An arginine on one of the target's helices lies at the heart of the site we are looking at, with two loops of a nanobody gathered around it. Its side chain offers both a charged tip for salt bridges and a long stem to lean against. The target is a leucine-rich repeat protein from Bacteroidota.

Here is the target's sequence: MINSAEEFKRLRESESKSEYQRAFTEKASIEICYDILKKYPDLAFWVAQNKTIPIEILYILAEHKNAKVRCMVARKRKIDDFILDKLREDPDEAVRYVLICNTNLSNEKKKLIKTSDSVWLEKQLKEIVENTL

And here is the starting nanobody: QVQLQESGGGSVQPGGSLTLSCAASGYTRNIVLTGWFRQAPGKENEGVAAIDTDSIVITYADSVKGRFTISRDNAKDTVYLRMNSLKPEDTAIYYCASDDGFTPINGEYDYWGQGTQVTVSS

Structure prediction before any mutation:
């Protein structure tokens, strides 16, 4: 378990594989996640990468100003309806593209992703939905 | 600094199969995507397939869908491209590349291997 924001930062920046893997796999409480995001805002991307991240933190990060952070949310195995609803019309085409490519999102749900502003994105969605038969 | 080492290239007849491997070493903790790219003589570099570190985000070029499969083994820090039903048009140098973000396969990835030759000839 990760017990402080400083511990998360140390683990994430470690040269030791066993230590930086702990940053990916070990649980941190919601309060510690908030503390990381406040003290080390540049680490938001890596907080989103953690496999055990609380869903409440993903809800916050889905509204993050940095599209790369929102892309990390879009790649999660557990995209619930709340996250999908926030990201399916994301202004950044890259976020919507990551959702389209997420293999854990059903084709029915992928059809809800906005593509009307991008011919390229519309093509990507069509190819994935039509080629999964 | 990330080092990528491709292997598994060679010559096969049309309809044959090959599996390429890409072993990553060095500063791999920032890698988000790993992809395969190819360049045939006189042609531009073409994205073939990409996979994220959790095998959740997967993309393929239209020209290889249904024939090629990308996968990964995180215990070995290795990404594979299994190529079936090979055609002469698949002849190219195949490059492994890694990206610290979510660059589409038609974009430019951060780190590149040195390439492995695949030749499909009758």
């Amino acid at each position: 378990m990760i017990n402080s924001a400083e511990e998360f930062k140390r683990l994430r920046e470690s040269e030791s594989k066993s230590e930086y893997q702990r940053a990916f796999t070990e649980k941190a409480s919601i309060e510690i996640c908030y503390d990381i995001l406040k003290k080390y805002p540049d680490l938001a991307f890596w907080v989103a990468q953690n496999k055990t991240i609380p869903i409440e933190i993903l809800y916050i990060l889905a509204e993050h100003k940095n599209a790369k952070v929102r892309c990390m949310v879009a790649r999660k195995r557990k995209i619930d309806d709340f996250i999908l609803d926030k990201l399916r019309e994301d202004p950044d085409e890259a976020v919507r593209y990551v959702l389209i490519c997420n293999t854990n999102l059903s084709n029915e749900k992928k059809k809800l992703i906005k593509t009307s502003d991008s011919v390229w994105l519309e093509k990507q969605l069509k190819e994935i939905v039509e080629n999964t038969l | 600094q990330v080092q990528l080492q491709e292997s598994g290239g060679g010559s096969v007849q049309p309809g044959g199969s090959l599996t390429l491997s890409c072993a990553a070493s060095g500063y791999t903790r920032n890698i988000v995507l790993t992809g395969w790219f190819r360049q045939a003589p006189g042609k531009e570099n073409e994205g073939v397939a990409a996979i994220d570190t959790d095998s959740i985000v997967i993309t393929y070029a239209d020209s290889v869908k249904g024939r090629f499969t990308i996968s990964r083994d995180n215990a070995k820090d290795t990404v594979y491209l299994r190529m079936n039903s090979l055609k002469p048009e698949d002849t190219a140098i195949y490059y492994c590349a890694s990206d610290d973000g979510f660059t589409p396969i038609n974009g430019e990835y951060d780190y590149w291997g040195q390439g492995t030759q695949v030749t499909v000839s009758s």

We number each chain sequentially, without an antibody scheme, which makes that arginine target R75. The binder's CDR2 and CDR3 loops meet there, while CDR1 lies by target R12 and Y20. Each mutant is compared with the parent sequence, the best design up to that point. All the structures and binding effects here are computed, and none has been measured.

## Positions 29 and 54

We begin with R29→I and D54→G, and the mutant scores below the parent sequence. Binder I29 still rests against target R12 and Y20, but gives up the arginine's hydrogen bonds and its salt bridge to target E15. Binder G54 has no carboxylate to offer target R75, and the backbone hydrogen bond from binder I58 to target C101 goes too. Either substitution could be responsible, and neither is kept.

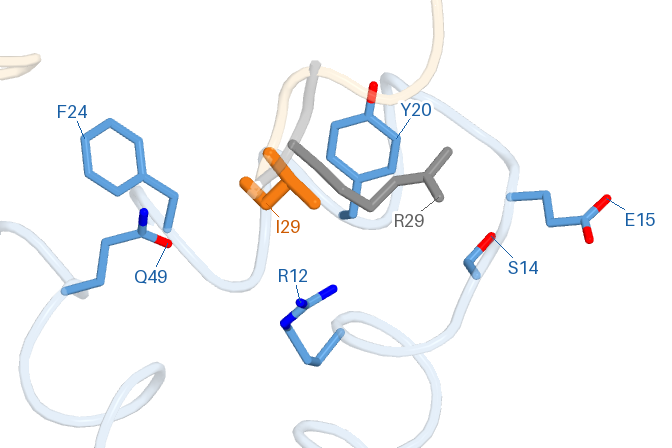
R29→I beside target R12, S14, E15 and Y20, with the old side chain gray, the new one orange and target residues blue. Each close-up shows one of several predicted models, with close polar atoms joined by dashes; the text follows the consensus of the predictions, so the two can differ.

## Positions 52 and 100

D52→L with D100→N gives a large predicted loss. In the parent sequence, binder D52 forms a salt bridge with target R75, while binder D100 only grazes target F45. The mutant cannot be placed reliably, so we have no new contacts to read. Putting a hydrocarbon where an acid met the arginine is the likelier cause.

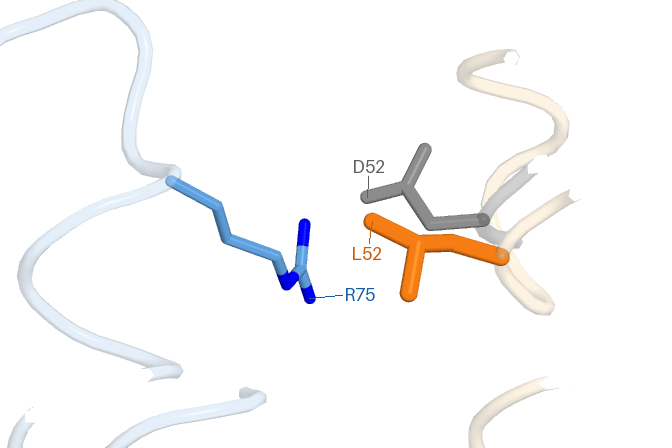
D52→L beside target R75.

## Positions 59 and 103

With T59→I and T103→Y, predicted binding is improved. Binder I59 keeps the threonine's contact with target C101 and extends to Y97. Binder T103 had no consistent partner, whereas the tyrosine lies against target K68, D92 and A94 and hydrogen-bonds to D92. Both larger side chains plausibly cover surface that threonine could not reach, and both go forward.

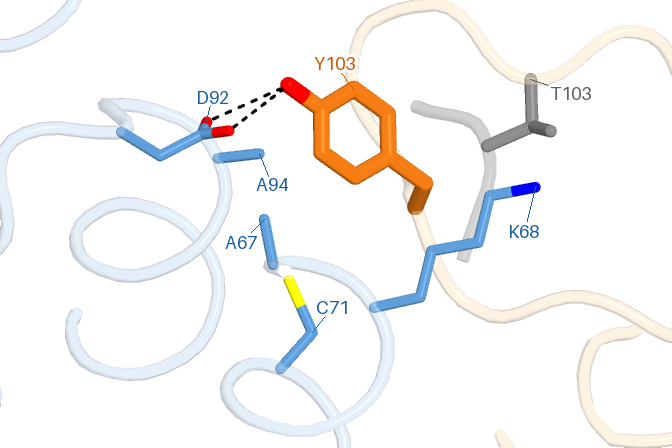
T103→Y near target K68, D92 and A94, with the old binder laid onto the new pose.

## Positions 32 and 100

Next come V32→W and D100→M, which score far below the parent sequence. Binder V32 nestles among target F45, W46 and M72. The tryptophan leaves that hydrophobic patch for target R75, and binder F102 loses its own contact with the arginine, which suggests crowding. Binder M100 finds no lasting partner where the aspartate made only glancing contact.

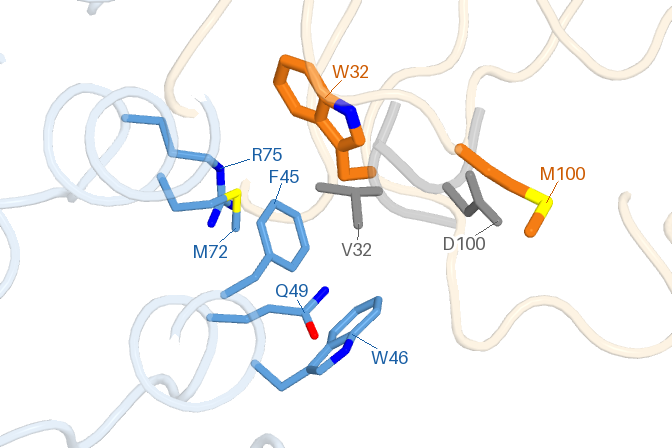
V32→W and D100→M with target F45, W46, M72 and R75.

## Positions 29 and 30

Combine R29→F with N30→H, and predicted binding is sharply reduced. Binder R29 had been hydrogen-bonding to the backbone of target R12 and E13, and binder N30 to target R12. A phenyl ring cannot make those bonds, so the loop may lose its anchorage, but the mutant's position is too uncertain to tell us.

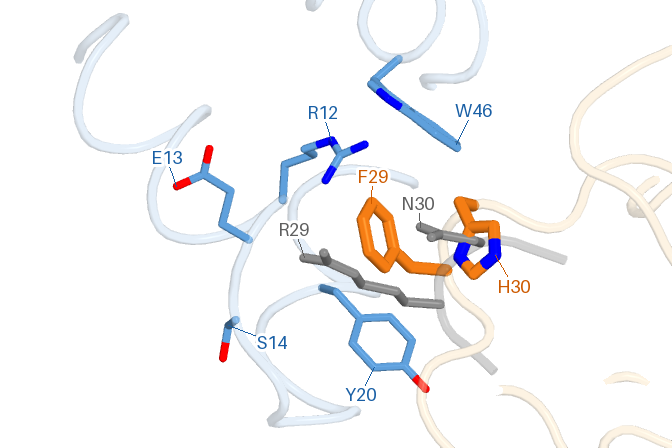
R29→F and N30→H with target R12, E13, Y20 and W46.

## Positions 29 and 54 revisited

R29→G and D54→N bring a large predicted loss. Binder G29 holds target R12 only through its backbone, and the packing against target E13 and Y20 is gone. Binder D54 had salt bridges to target K51 and R75, whereas asparagine, similar in shape but neutral, merely brushes the surface. Charge probably matters here, though we cannot separate the substitutions.

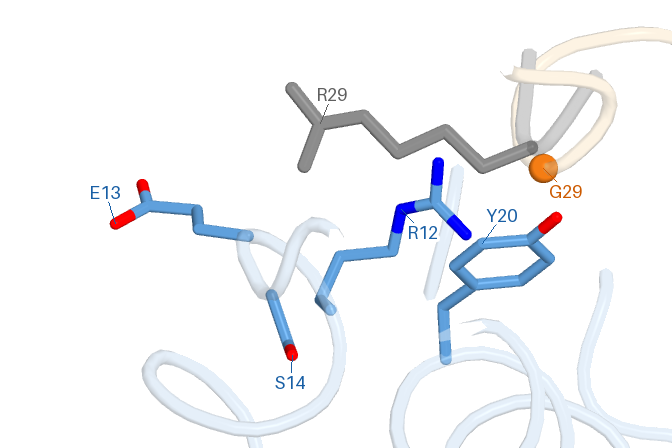
R29→G beside target R12, E13, S14 and Y20.

## Positions 28 and 53

The mutant carrying T28→L and T53→I scores above the parent sequence. Binder T28 hydrogen-bonded to target Y20, and the leucine does so through its backbone, needing no hydroxyl. Binder T53 only skimmed target Q49 and R75, while isoleucine settles against target F24. That hydrophobic pairing may contribute, and we keep both substitutions.

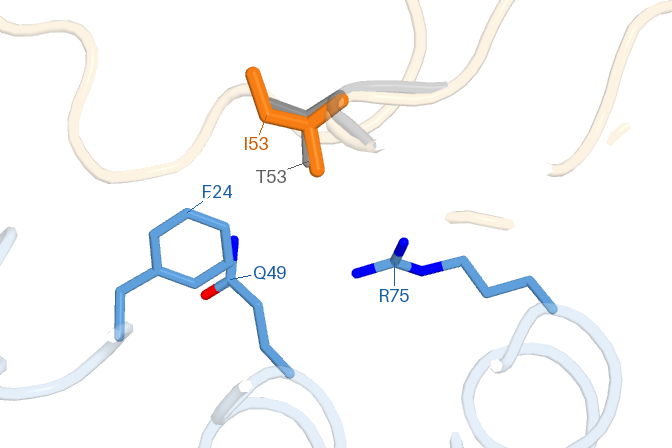
T53→I with target F24, Q49 and R75.

## Positions 27 and 58

Y27→N together with I58→Y yields a predicted gain. Old and new residues do much the same things: binder position 27 touches target E15, and binder position 58 lies against target T103 while making a backbone hydrogen bond with C101. Binder I56 picks up target N102, but the contacts do not really explain the result. Both substitutions join the parent sequence.

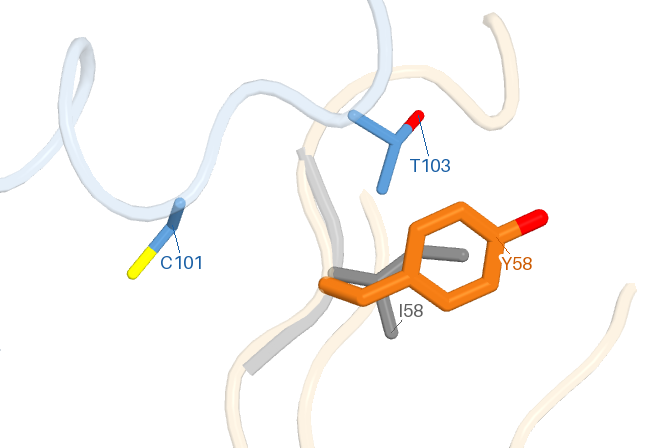
I58→Y beside target C101 and T103.

## Another pair at 29 and 54

Now take R29→D and D54→Q: predicted binding is greatly reduced. No trustworthy arrangement emerges, so we reason from what is removed. Binder D29 would put a short acid near target E13, where the arginine donated a hydrogen bond. Binder Q54 lacks the charge that paired with target K51 and R75.

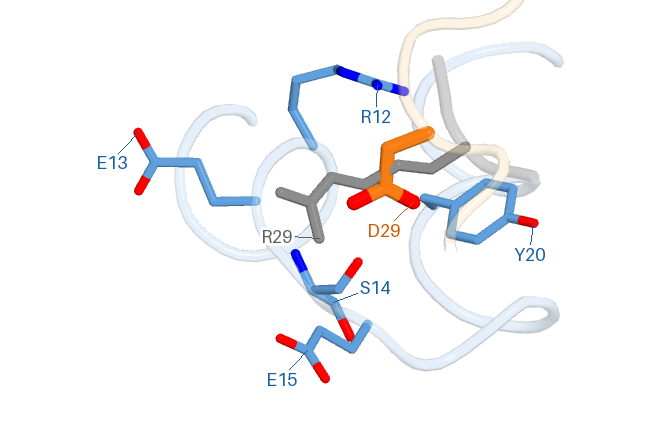
R29→D near target R12, E13, E15 and Y20.

## Positions 52 and 102

D52→E plus F102→Y scores far below the parent sequence. Binder E52 preserves the salt bridge to target R75 but no longer lies along it. Binder F102 was seated among target F45, C71, M72, R75 and V98; tyrosine hydrogen-bonds to R75 and lets go of F45, C71 and V98. Its hydroxyl may pull the ring out of a largely nonpolar seat, although the longer acid could share the blame.

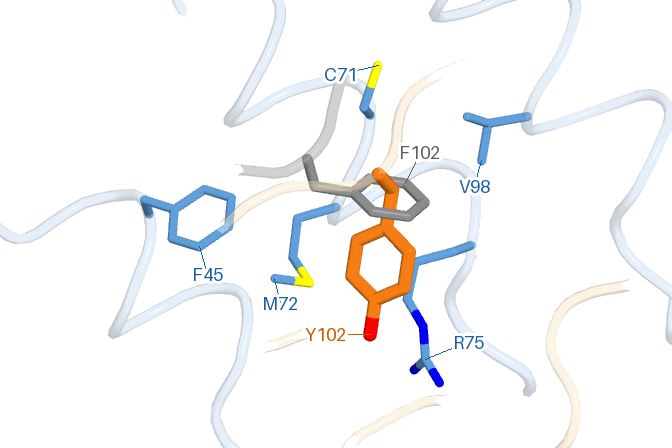
F102→Y with target F45, C71, M72, R75 and V98.

## Positions 30 and 105

After N30→D and I105→L, predicted binding is essentially unchanged. Binder D30 turns a hydrogen bond with target R12 into a salt bridge and stays against W46. Meanwhile, binder L105 loses the isoleucine's hold on target E93, A94, Y97 and W120. A benefit and a cost may be cancelling, and the parent sequence stands.

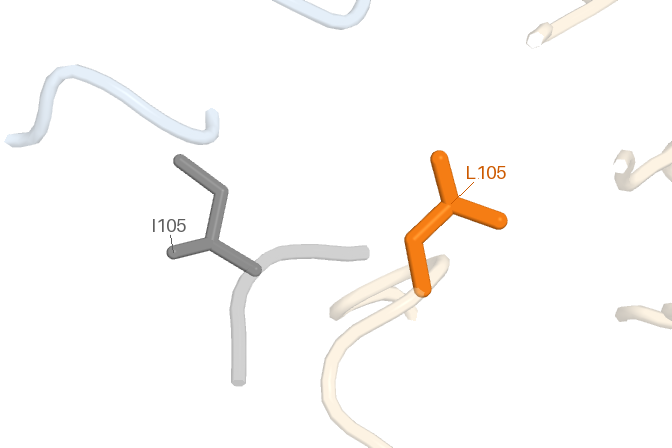
I105→L, with the old binder laid onto the new pose and no target residue near enough to draw.

## Positions 58 and 107

Y58→I with G107→T scores about level with the parent sequence and is not adopted. Binder I58 retains the backbone bond to target C101 and the contact with target T103, while binder position 107 has no regular partner either way. The aromatic ring at 58 therefore looks dispensable, which cautions us against crediting it for the earlier gain.

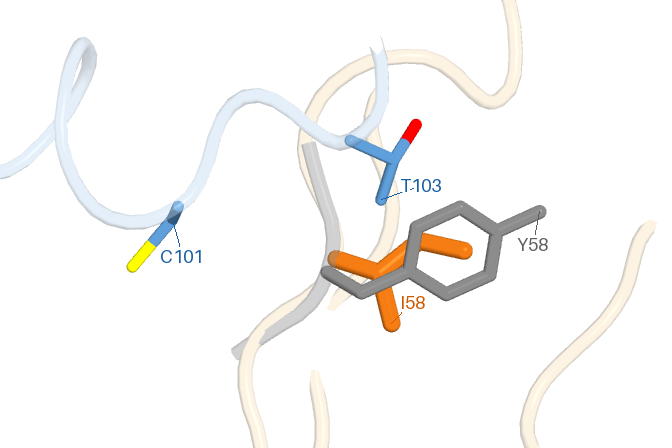
Y58→I beside target C101 and T103.

## Positions 30 and 58

For N30→Q and Y58→V, the result is a predicted loss. Binder Q30 still touches target W46 but drops the hydrogen bond to R12, perhaps because its amide sits one carbon farther out. Binder V58 remains against target T103 but loses the backbone bond to C101. Either missing bond could account for the decline.

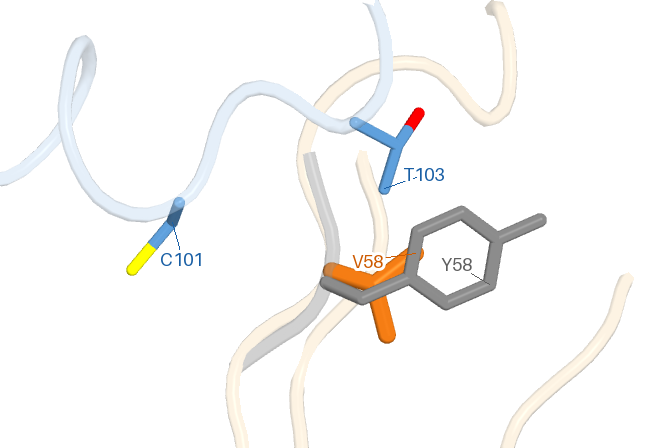
Y58→V beside target C101 and T103.

## Positions 58 and 105

Y58→P and I105→L leave predicted binding much reduced. Proline has no backbone amide hydrogen to donate, and binder P58 loses the bond to target C101 while still touching target T103. Binder L105 keeps target Y97 and W120 but not E93 or A94. Since that leucine also appeared in a mutant that scored level, proline is the stronger suspect.

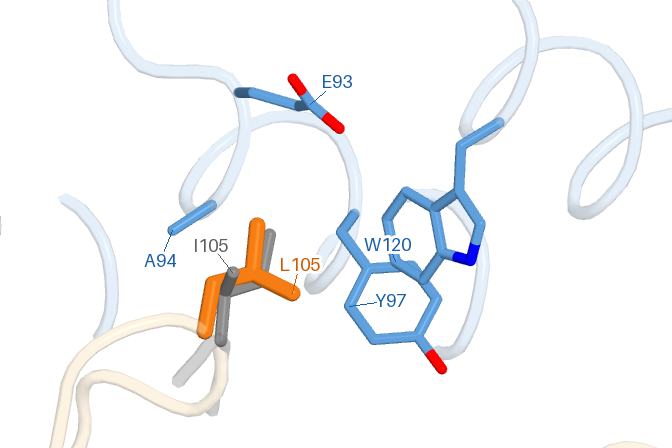
I105→L with target E93, A94, Y97 and W120.

## Positions 30 and 99

Pair N30→D with D99→Q, and we get a predicted gain. Binder D30 again replaces a hydrogen bond to target R12 with a salt bridge, this time with binder I105 left in place. That fits our idea of cancelling effects. Binder position 99 makes no persistent contact before or after, but removing its charge could matter indirectly. Both substitutions are carried forward.

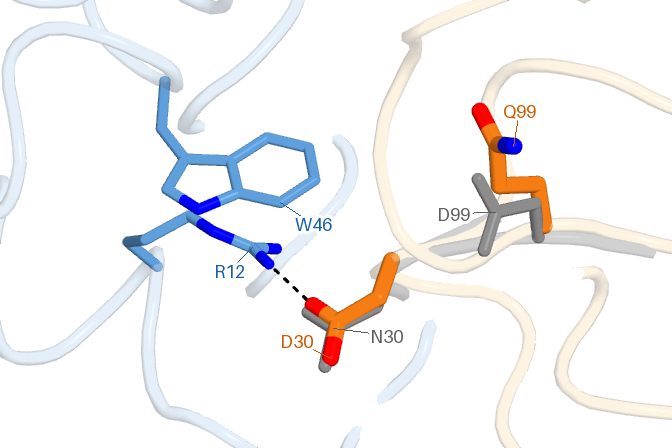
N30→D and D99→Q, shown with target R12 and W46.

## Positions 59 and 103 revisited

I59→T and Y103→T restore the original threonines, and the mutant scores far below the parent sequence. Gone are the isoleucine that lay on target Y97 and C101 and the tyrosine that reached target K68, C71, D92 and A94. With no dependable placement for the mutant, this supports the pair without telling us which member matters more.

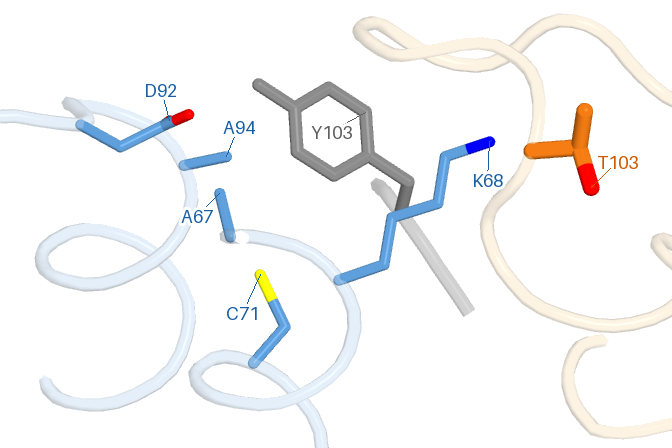
Y103→T near target K68, C71, D92 and A94, with the mutant laid onto the earlier design's pose.

## What this target asks for

The best design is the one reached with N30→D and D99→Q, which also carries Y27→N, T28→L, T53→I, I58→Y, T59→I and T103→Y. It scores far above the starting nanobody, and its interface is predicted with confidence.

Here is its sequence: QVQLQESGGGSVQPGGSLTLSCAASGNLRDIVLTGWFRQAPGKENEGVAAIDIDSIVYIYADSVKGRFTISRDNAKDTVYLRMNSLKPEDTAIYYCASQDGFYPINGEYDYWGQGTQVTVSS

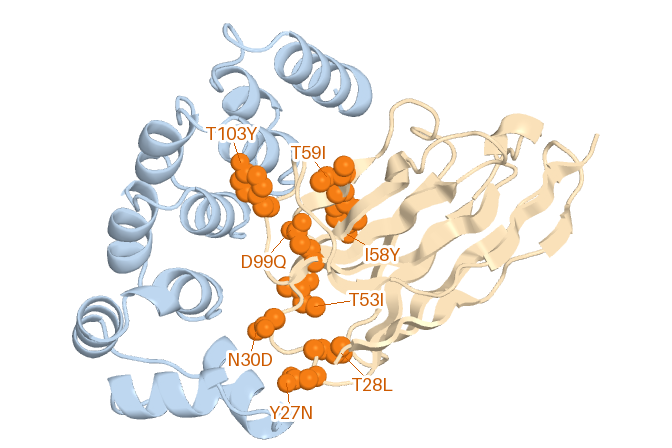
The whole final complex, with the target pale blue, the binder pale orange and side chains that differ from the start as orange spheres.

So what do the predictions favor? Since substitutions always came in pairs, the advice for any single position is an inference. Around target R75, they favor short acids at binder 52 and 54, phenylalanine at 102 in the neighboring hydrophobic patch, and a compact valine at 32 against target W46.

In CDR1, they favor arginine at binder 29 to reach the backbone of target E13 and S14, and aspartate at binder 30 opposite target R12. In CDR2, binder 58 should preserve its backbone bond to target C101, as tyrosine and isoleucine both can. Isoleucines at binder 59 and 105 cover the surface around target Y97, and tyrosine at binder 103 adds packing and a hydrogen bond to target D92.

The predictions argue against replacing binder R29, neutralizing the acids facing target R75, or putting tryptophan at binder 32 or proline at 58. And near that central arginine, be wary even of conservative substitutions: one extra methylene and one extra hydroxyl together are enough for a large predicted loss.